Q: The target is a four-helix bundle copper-binding protein from Bacteroidota, or possibly one domain of it. Its sequence is: MKNISQEMQSCIDSCYSAVTASRVCLDQHMREPDMKQCHKLCLDTIAIATACAGMCAAKSDYVGQVSSVCAQVCRDCADECAKFDSEVCRECARTCRECADKCEAMAA

The 76-residue starting minibinder is: SERERVKKLLKKMKRLAFKKMKESGLFSEEEYAVVERLFEMAERKLEDGNYKLAVILGPIANAYVDAELVEEAEKN

The two are predicted to dock like this:
């Protein structure tokens, strides 16, 4: 088992929470054509946050770079989800903002 | 041009990432989807003219693949 600081574990956990919230949001709304940008950002969030969590766990030399990209994508996803009046979208927005905050800390 | 240089780099990095995944035999369909989406993001950023993000997403995808390979090796 690798030794992971509490701060890094918190970042990893927030990445997985953002993945989960984005999948739920996508699944609930994938047939709504006026939410195409939301769908796109949820898929992007799933991909980058999954990569970020895995690379943090492995202590990759690229943690700073992936964390920076992940923070940007999660923030964009949260902003887009906040446009829609849905409990699932509000939860996704909250979760993605928390993930973005944690990832910004890791990128520093 | 910078666009053409970045396009060539992304093609090379995509081939490398998928070659590593195929040769290892260790990656799930879900992990393939992650890598595929990362390159799709890179291509969109290239089309948008955001060369900074386009240029870094290829190395990020390969670093993710490398991290998963290391994790699997450590189980043994």
């Amino acid at each position: 088992m690798k030794n992971i600081s509490q701060e890094m574990q918190s970042c990893i956990d927030s990445c997985y929470s953002a993945v989960t919230a984005s999948r739920v949001c996508l699944d609930q709304h994938m047939r709504e054509p006026d939410m195409k940008q939301c769908h796109k950002l949820c898929l992007d969030t799933i991909a980058i946050a999954t990569a970020c969590a895995g690379m943090c766990a492995a202590k990759s030399d690229y943690v700073g770079q992936v964390s920076s990209v992940c923070a940007q994508v999660c923030r964009d996803c949260a902003d887009e989800c906040a446009k829609f009046d849905s409990e699932v979208c509000r939860e996704c927005a909250r979760t993605c903002r928390e993930c973005a905050d944690k990832c910004e800390a890791m990128a520093a | 041009s910078e666009r053409e240089r970045v396009k060539k780099l992304l093609k090379k990095m995509k081939r490398l990432a998928f070659k590593k995944m195929k040769e290892s035999g260790l990656f799930s369909e879900e992990e393939y989807a992650v890598v595929e989406r990362l390159f799709e993001m890179a291509e969109r950023k290239l089309e948008d003219g955001n060369y900074k993000l386009a240029v870094i997403l290829g190395p990020i995808a390969n670093a993710y693949v490398d991290a998963e390979l290391v994790e699997e090796a450590e189980k043994n």

How does the binder sit?

A: It lays its second and third helices against the target. On the second, Val34 and Leu38 cover the target's Ala47, Ile48 and Thr50, while Arg37, Met41 and Arg44 gather around the target's Asp44. On the third, Ile56, Pro59, Ile60, Ala63, Tyr64 and Ala67 span a patch that includes the target's Ala51, Met55, Tyr62, Gln65 and Val66. All structures and outcomes here are model predictions, and experiments might show otherwise.

Q: Each step alters the template, the best design so far. Is changing the binder's methionine 13 to glutamine worth pursuing for binding?

A: Yes, it is predicted to bind far better, and it becomes the template. Neither side chain has a steady contact with the target from this spot on the first helix, and the binder's Glu74 even loses a salt bridge to the target's Lys2. The contacts don't explain the gain.

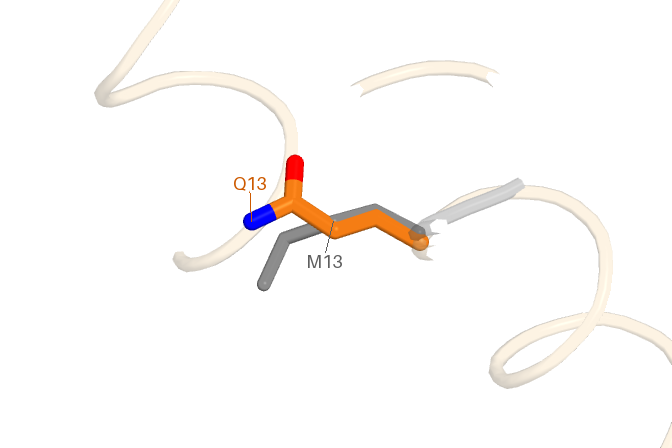
Methionine 13 to glutamine, with the old side chain gray and the new one orange; target residues, blue in these close-ups, are too distant to appear. The close-ups each come from a single predicted structure, whose polar contacts are dashed; only those that persist from model to model count as bonds in the text.

Q: Is alanine 63 to isoleucine an upgrade or a downgrade?

A: A large predicted downgrade. The binder's Ala63 nestles against the target's Met55 and Tyr62, and with isoleucine the binder has no reliable placement. A bulky, branched side chain probably cannot fit where a methyl group does.

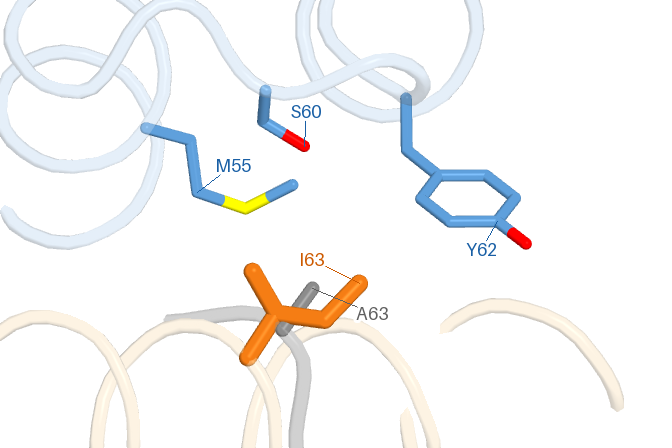
Alanine 63 to isoleucine, with the target's Met55, Ser60 and Tyr62.

Q: Does methionine 41 to asparagine make a stronger binder than the template?

A: No, a far weaker one in the prediction. The binder's Met41 lies against the target's Asp44, whereas the variant's docking is uncertain. Short, polar asparagine may be unable to replace that long, flexible side chain.

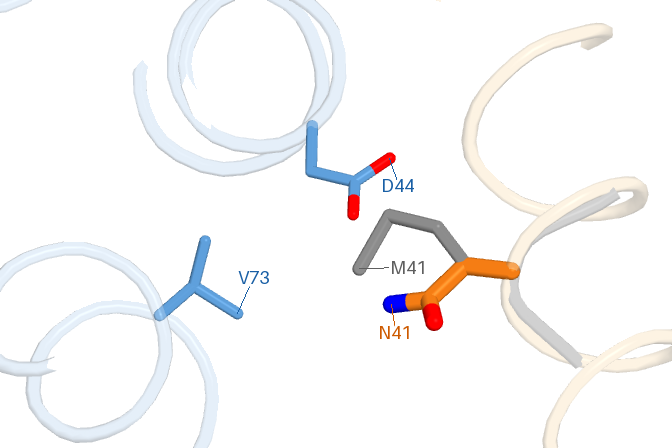
Methionine 41 to asparagine, laid onto the earlier design's pose, with the target's Asp44 and Val73.

Q: With valine 34 to methionine, does the binder hold on more tightly?

A: Seemingly not; its modelled grip loosens sharply. Val34, on the binder's second helix, meets the target's Ala47 and Thr50, and methionine leaves no trustworthy arrangement. Both are nonpolar, so the extra length is the likely problem.

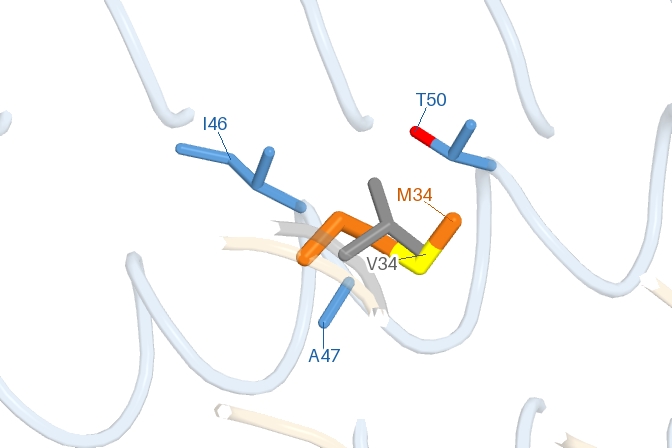
Valine 34 to methionine, with the target's Ile46, Ala47 and Thr50.

Q: Weaker or stronger: the binder with leucine 38 to glutamate?

A: Much weaker, by prediction. The binder's Leu38 rests on the target's Ala47 and Ile48, and the variant finds no convincing position. Burying a charge against those hydrocarbon side chains would mean shedding water with nothing to compensate.

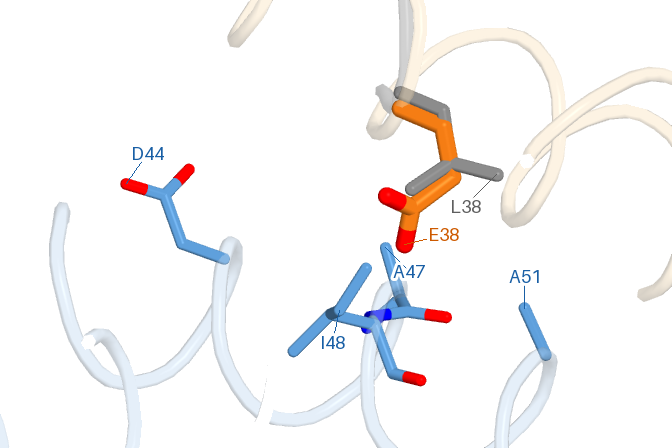
Leucine 38 to glutamate, laid onto the earlier design's pose, with the target's Asp44, Ala47, Ile48 and Ala51.

Q: Does methionine 41 to phenylalanine sacrifice binding strength?

A: Yes, a great deal of computed strength. The ring keeps the contact with the target's Asp44 and reaches its Val73, while the binder's Leu53 picks up the target's Val69. Added contacts clearly don't guarantee a gain. Taken with asparagine, this suggests the site suits methionine's combination of reach and flexibility.

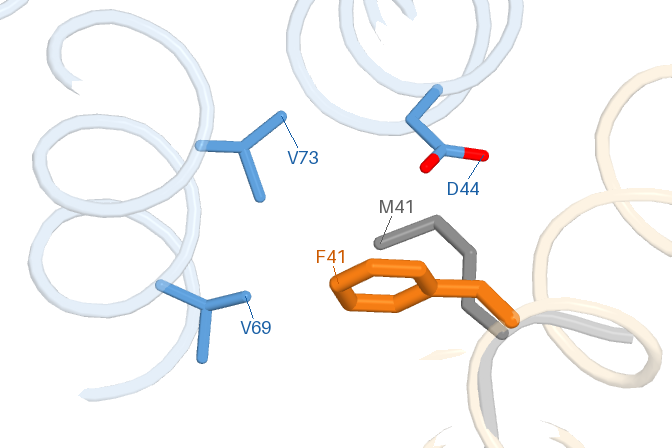
Methionine 41 to phenylalanine, with the target's Asp44, Val69 and Val73.

Q: Is leucine 38 to histidine worth pursuing?

A: No, it is predicted to bind far worse. Leucine's fit against the target's Ala47 and Ile48 gives way to an unsettled complex. Histidine's flat, polar ring seems a poor match for that greasy surface.

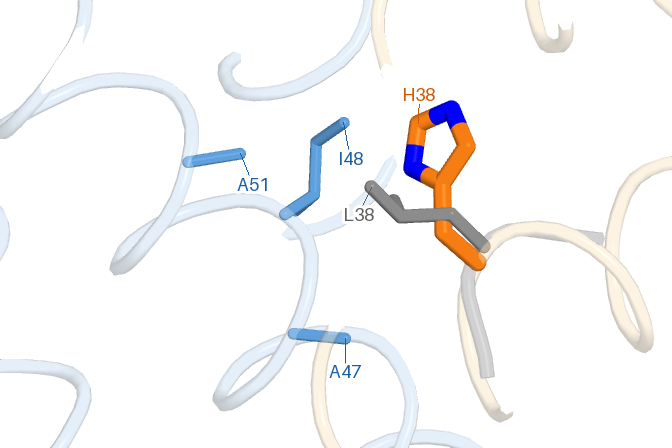
Leucine 38 to histidine, laid onto the earlier design's pose, with the target's Ala47, Ile48 and Ala51.

Q: Upgrade or downgrade: tyrosine 64 to phenylalanine?

A: A large predicted upgrade, and the new template, with Gln13 retained. In the previous template, Tyr64 on the binder's third helix touches the target's Ala51 and Met55. Phenylalanine keeps both and regains Thr50, which tyrosine touched in the starting design. Removing the hydroxyl may let the ring settle on this largely nonpolar patch without burying a polar group.

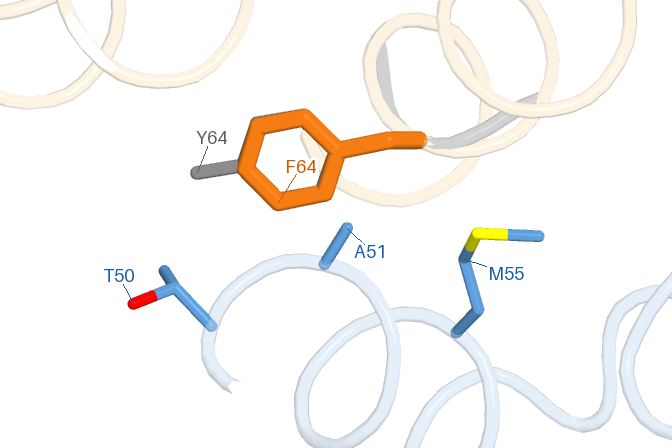
Tyrosine 64 to phenylalanine, with the target's Thr50, Ala51 and Met55.

Q: Does alanine 63 to aspartate give a stronger binder than this template?

A: No, it is expected to be much weaker. Aspartate stays against the target's Met55 and Tyr62 and adds a hydrogen bond to its Ser60. However, the binder's Ile60 and Phe64 both lose the target's Met55, and Ile60 also loses Gln65. The larger, charged group appears to disturb its neighbours more than the hydrogen bond repays.

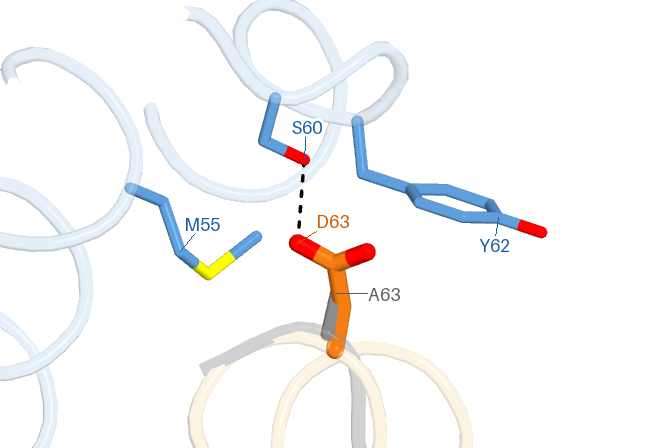
Alanine 63 to aspartate, with the target's Met55, Ser60 and Tyr62.

Q: Now that Phe64 is present, does alanine 63 to isoleucine tighten the hold?

A: Seemingly not; the predicted grip again loosens greatly. Alanine's contacts with the target's Met55 and Tyr62 are replaced by no dependable binding mode. Both replacements at this position are bigger than alanine, which points to a lack of room.

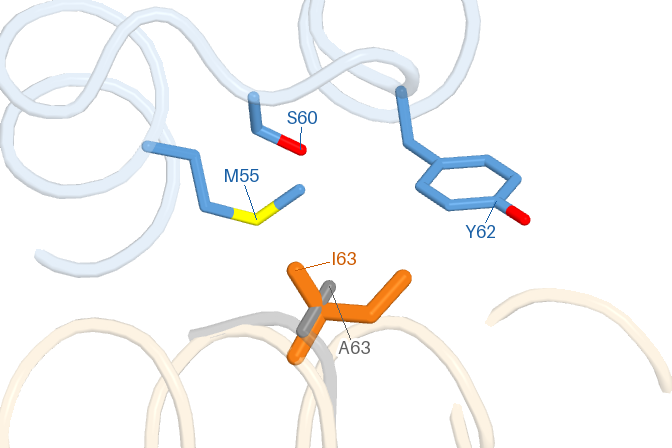
Alanine 63 to isoleucine in the Phe64 template, with the target's Met55, Ser60 and Tyr62.

Q: Weaker or stronger with isoleucine 56 to histidine?

A: Weaker in the prediction, though less drastically. The binder's Ile56 leans on the target's Gln65, which histidine only grazes. The binder's Leu53 gains contact with the target's Val69, but that apparently doesn't make up for the looser fit.

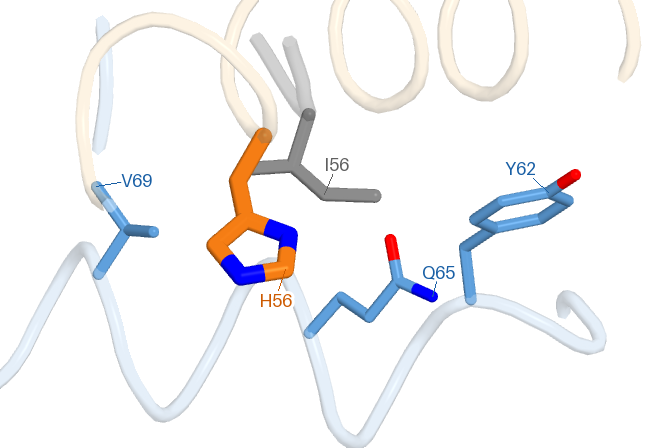
Isoleucine 56 to histidine, with the target's Tyr62, Gln65 and Val69.

Q: Does isoleucine 60 to leucine sacrifice strength?

A: Yes, predicted strength falls steeply. The binder's Ile60 contacts the target's Met55, Gln65 and Val66. Leucine keeps the latter two but trades Met55 for Tyr62 and Val69, and the binder's Pro59 loses the target's Tyr62. These side chains are isomers, so where the chain branches seems to matter.

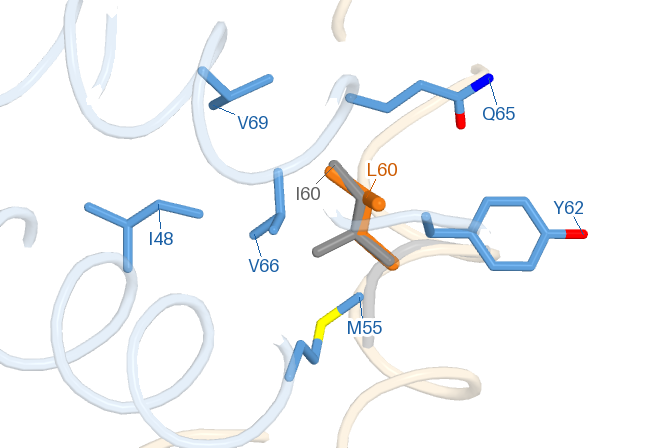
Isoleucine 60 to leucine, with target residues including Met55, Tyr62, Gln65, Val66 and Val69.

Q: Is phenylalanine 64 to methionine worth pursuing?

A: No, its computed binding is far worse. The binder's Phe64 covers the target's Thr50, Ala51 and Met55, while with methionine it is unclear how the binder sits. Being nonpolar looks insufficient here; the broad, rigid ring probably matters too.

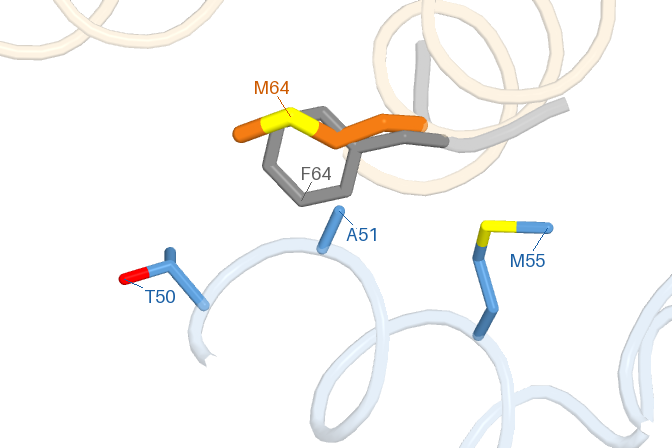
Phenylalanine 64 to methionine, with the target's Thr50, Ala51 and Met55.

Q: Is leucine 38 to glutamine an upgrade or a downgrade?

A: A large downgrade, as modelled. Where leucine meets the target's Ala47 and Ile48, glutamine yields no credible docking. It is uncharged, so together with glutamate and histidine it suggests that this spot disfavors polar groups generally.

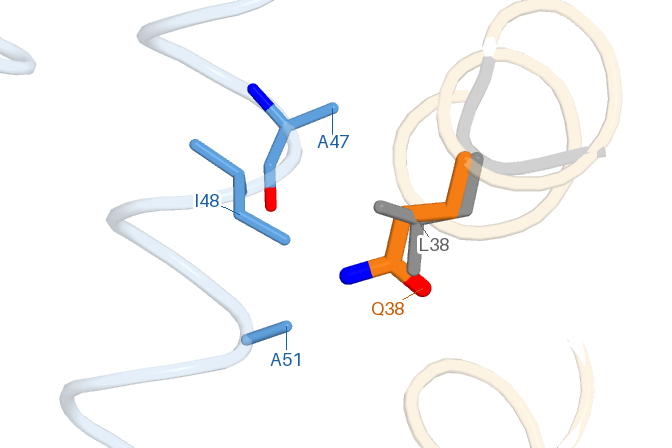
Leucine 38 to glutamine, laid onto the earlier design's pose, with the target's Ala47, Ile48 and Ala51.

Q: Is the phenylalanine 64 to glutamate variant stronger than the template?

A: No, it is predicted to be far weaker. Without the ring over the target's Thr50, Ala51 and Met55, the binder has no well-defined placement. Glutamate gives up the aromatic surface, as methionine does, and brings a charge that this patch is unlikely to satisfy.

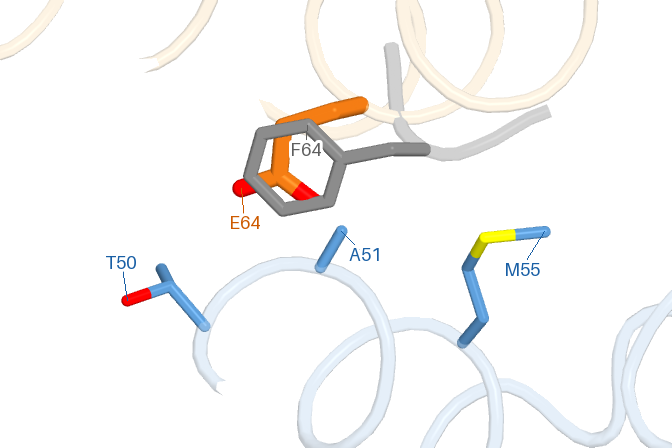
Phenylalanine 64 to glutamate, with the target's Thr50, Ala51 and Met55.

Q: Does changing the binder's arginine 44 to aspartate make it hold more tightly?

A: Seemingly not; the predicted grip stays similar, and the template keeps arginine. Arg44 forms a salt bridge with the target's Asp44 but lies against the like-charged Lys40. Aspartate bridges to that lysine instead, while the binder's Ile60 loses the target's Met55. Exchanging one ion pair for another may roughly balance out.

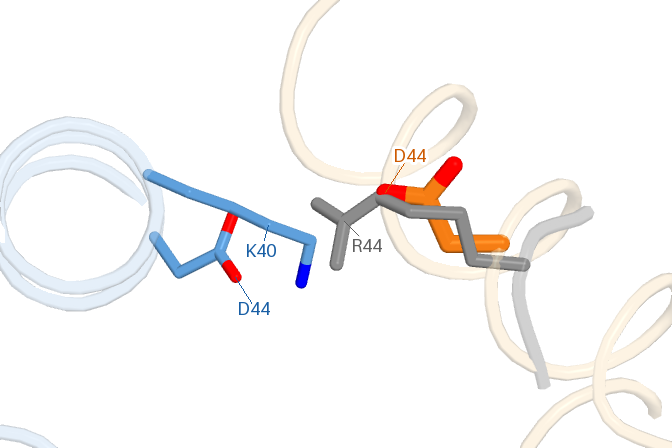
The binder's arginine 44 to aspartate, with the target's Lys40 and Asp44.

Q: Weaker or stronger: the binder with isoleucine 60 to phenylalanine?

A: Far weaker, as computed. The binder's Ile60 fits against the target's Met55, Gln65 and Val66, and with the ring there the complex has no reliable geometry. Since even leucine fares badly, this site appears to select for isoleucine's particular shape.

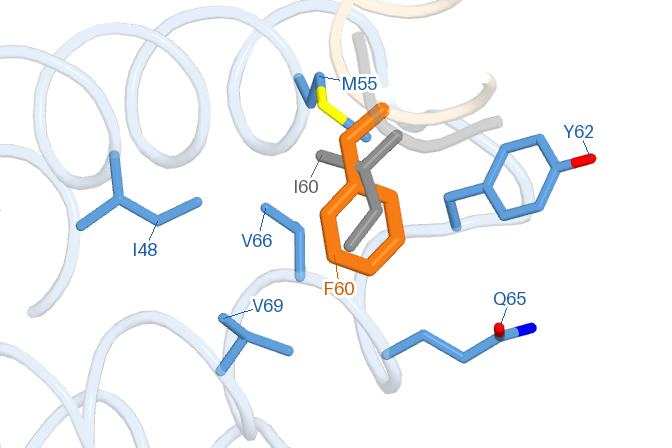
Isoleucine 60 to phenylalanine, with target residues including Ile48, Met55, Gln65 and Val66.

Q: Does proline 59 to lysine sacrifice binding strength?

A: No, predicted strength improves, though less dramatically than in the earlier gains, and this becomes the template. Lysine touches the target's Tyr62, as proline did. The binder's Ile60 gains the target's Ile48 and loses Met55 and Gln65, its Ile56 also loses Gln65, and its Glu71 gains the target's Ala58. Proline lacks the backbone NH that helices use for hydrogen bonding, so replacing it may let the third helix settle better.

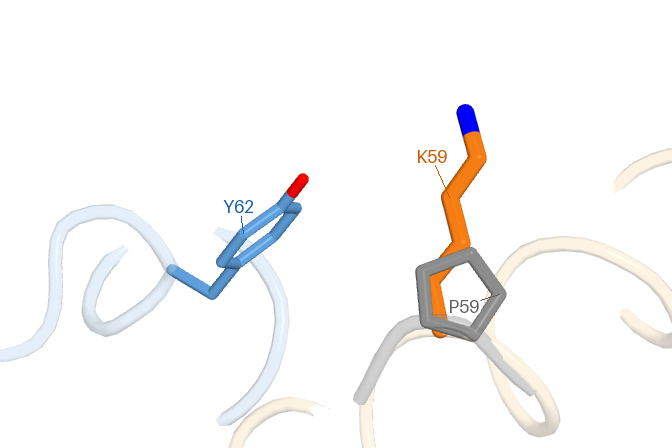
Proline 59 to lysine, with the target's Tyr62.

Q: Which design is best overall?

A: The one carrying Gln13, Lys59 and Phe64. It is predicted to bind far better than the start, with a confidently modelled interface. Its sequence is: SERERVKKLLKKQKRLAFKKMKESGLFSEEEYAVVERLFEMAERKLEDGNYKLAVILGKIANAFVDAELVEEAEKN

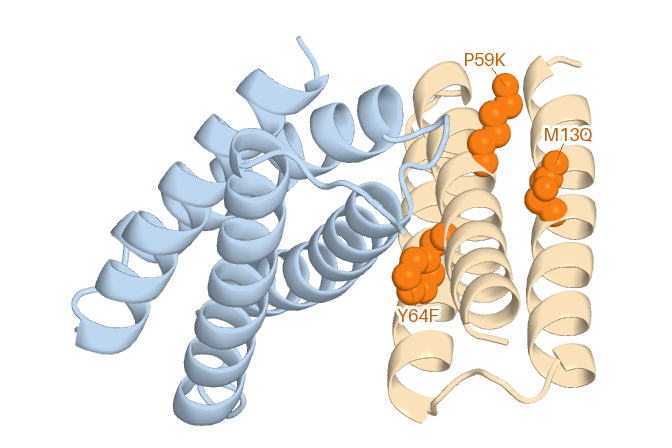
The whole final complex, target pale blue and binder pale orange, with the side chains that differ from the start as orange spheres.

Q: What does this target want from a binder?

A: The predictions favor a closely fitted nonpolar core. On the binder's second helix, that means compact Val34 and greasy Leu38 over the target's Ala47, Ile48 and Thr50, with flexible Met41 against its Asp44. On the third, it means Ile60 by the target's Val66, tiny Ala63 against its Met55 and Tyr62, and a hydroxyl-free ring at 64 over its Thr50, Ala51 and Met55.

Around that core, the binder's Arg37, Glu71 and Glu74 form salt bridges, though no step tests them. Binder position 44 accepts either charge, 59 prefers lysine to proline, 56 prefers isoleucine to histidine, and Gln13 helps for reasons the contacts don't reveal. The predictions argue against polar groups at 38, larger side chains at 34 or 63, reshaping 41 or 60, and giving up the ring at 64.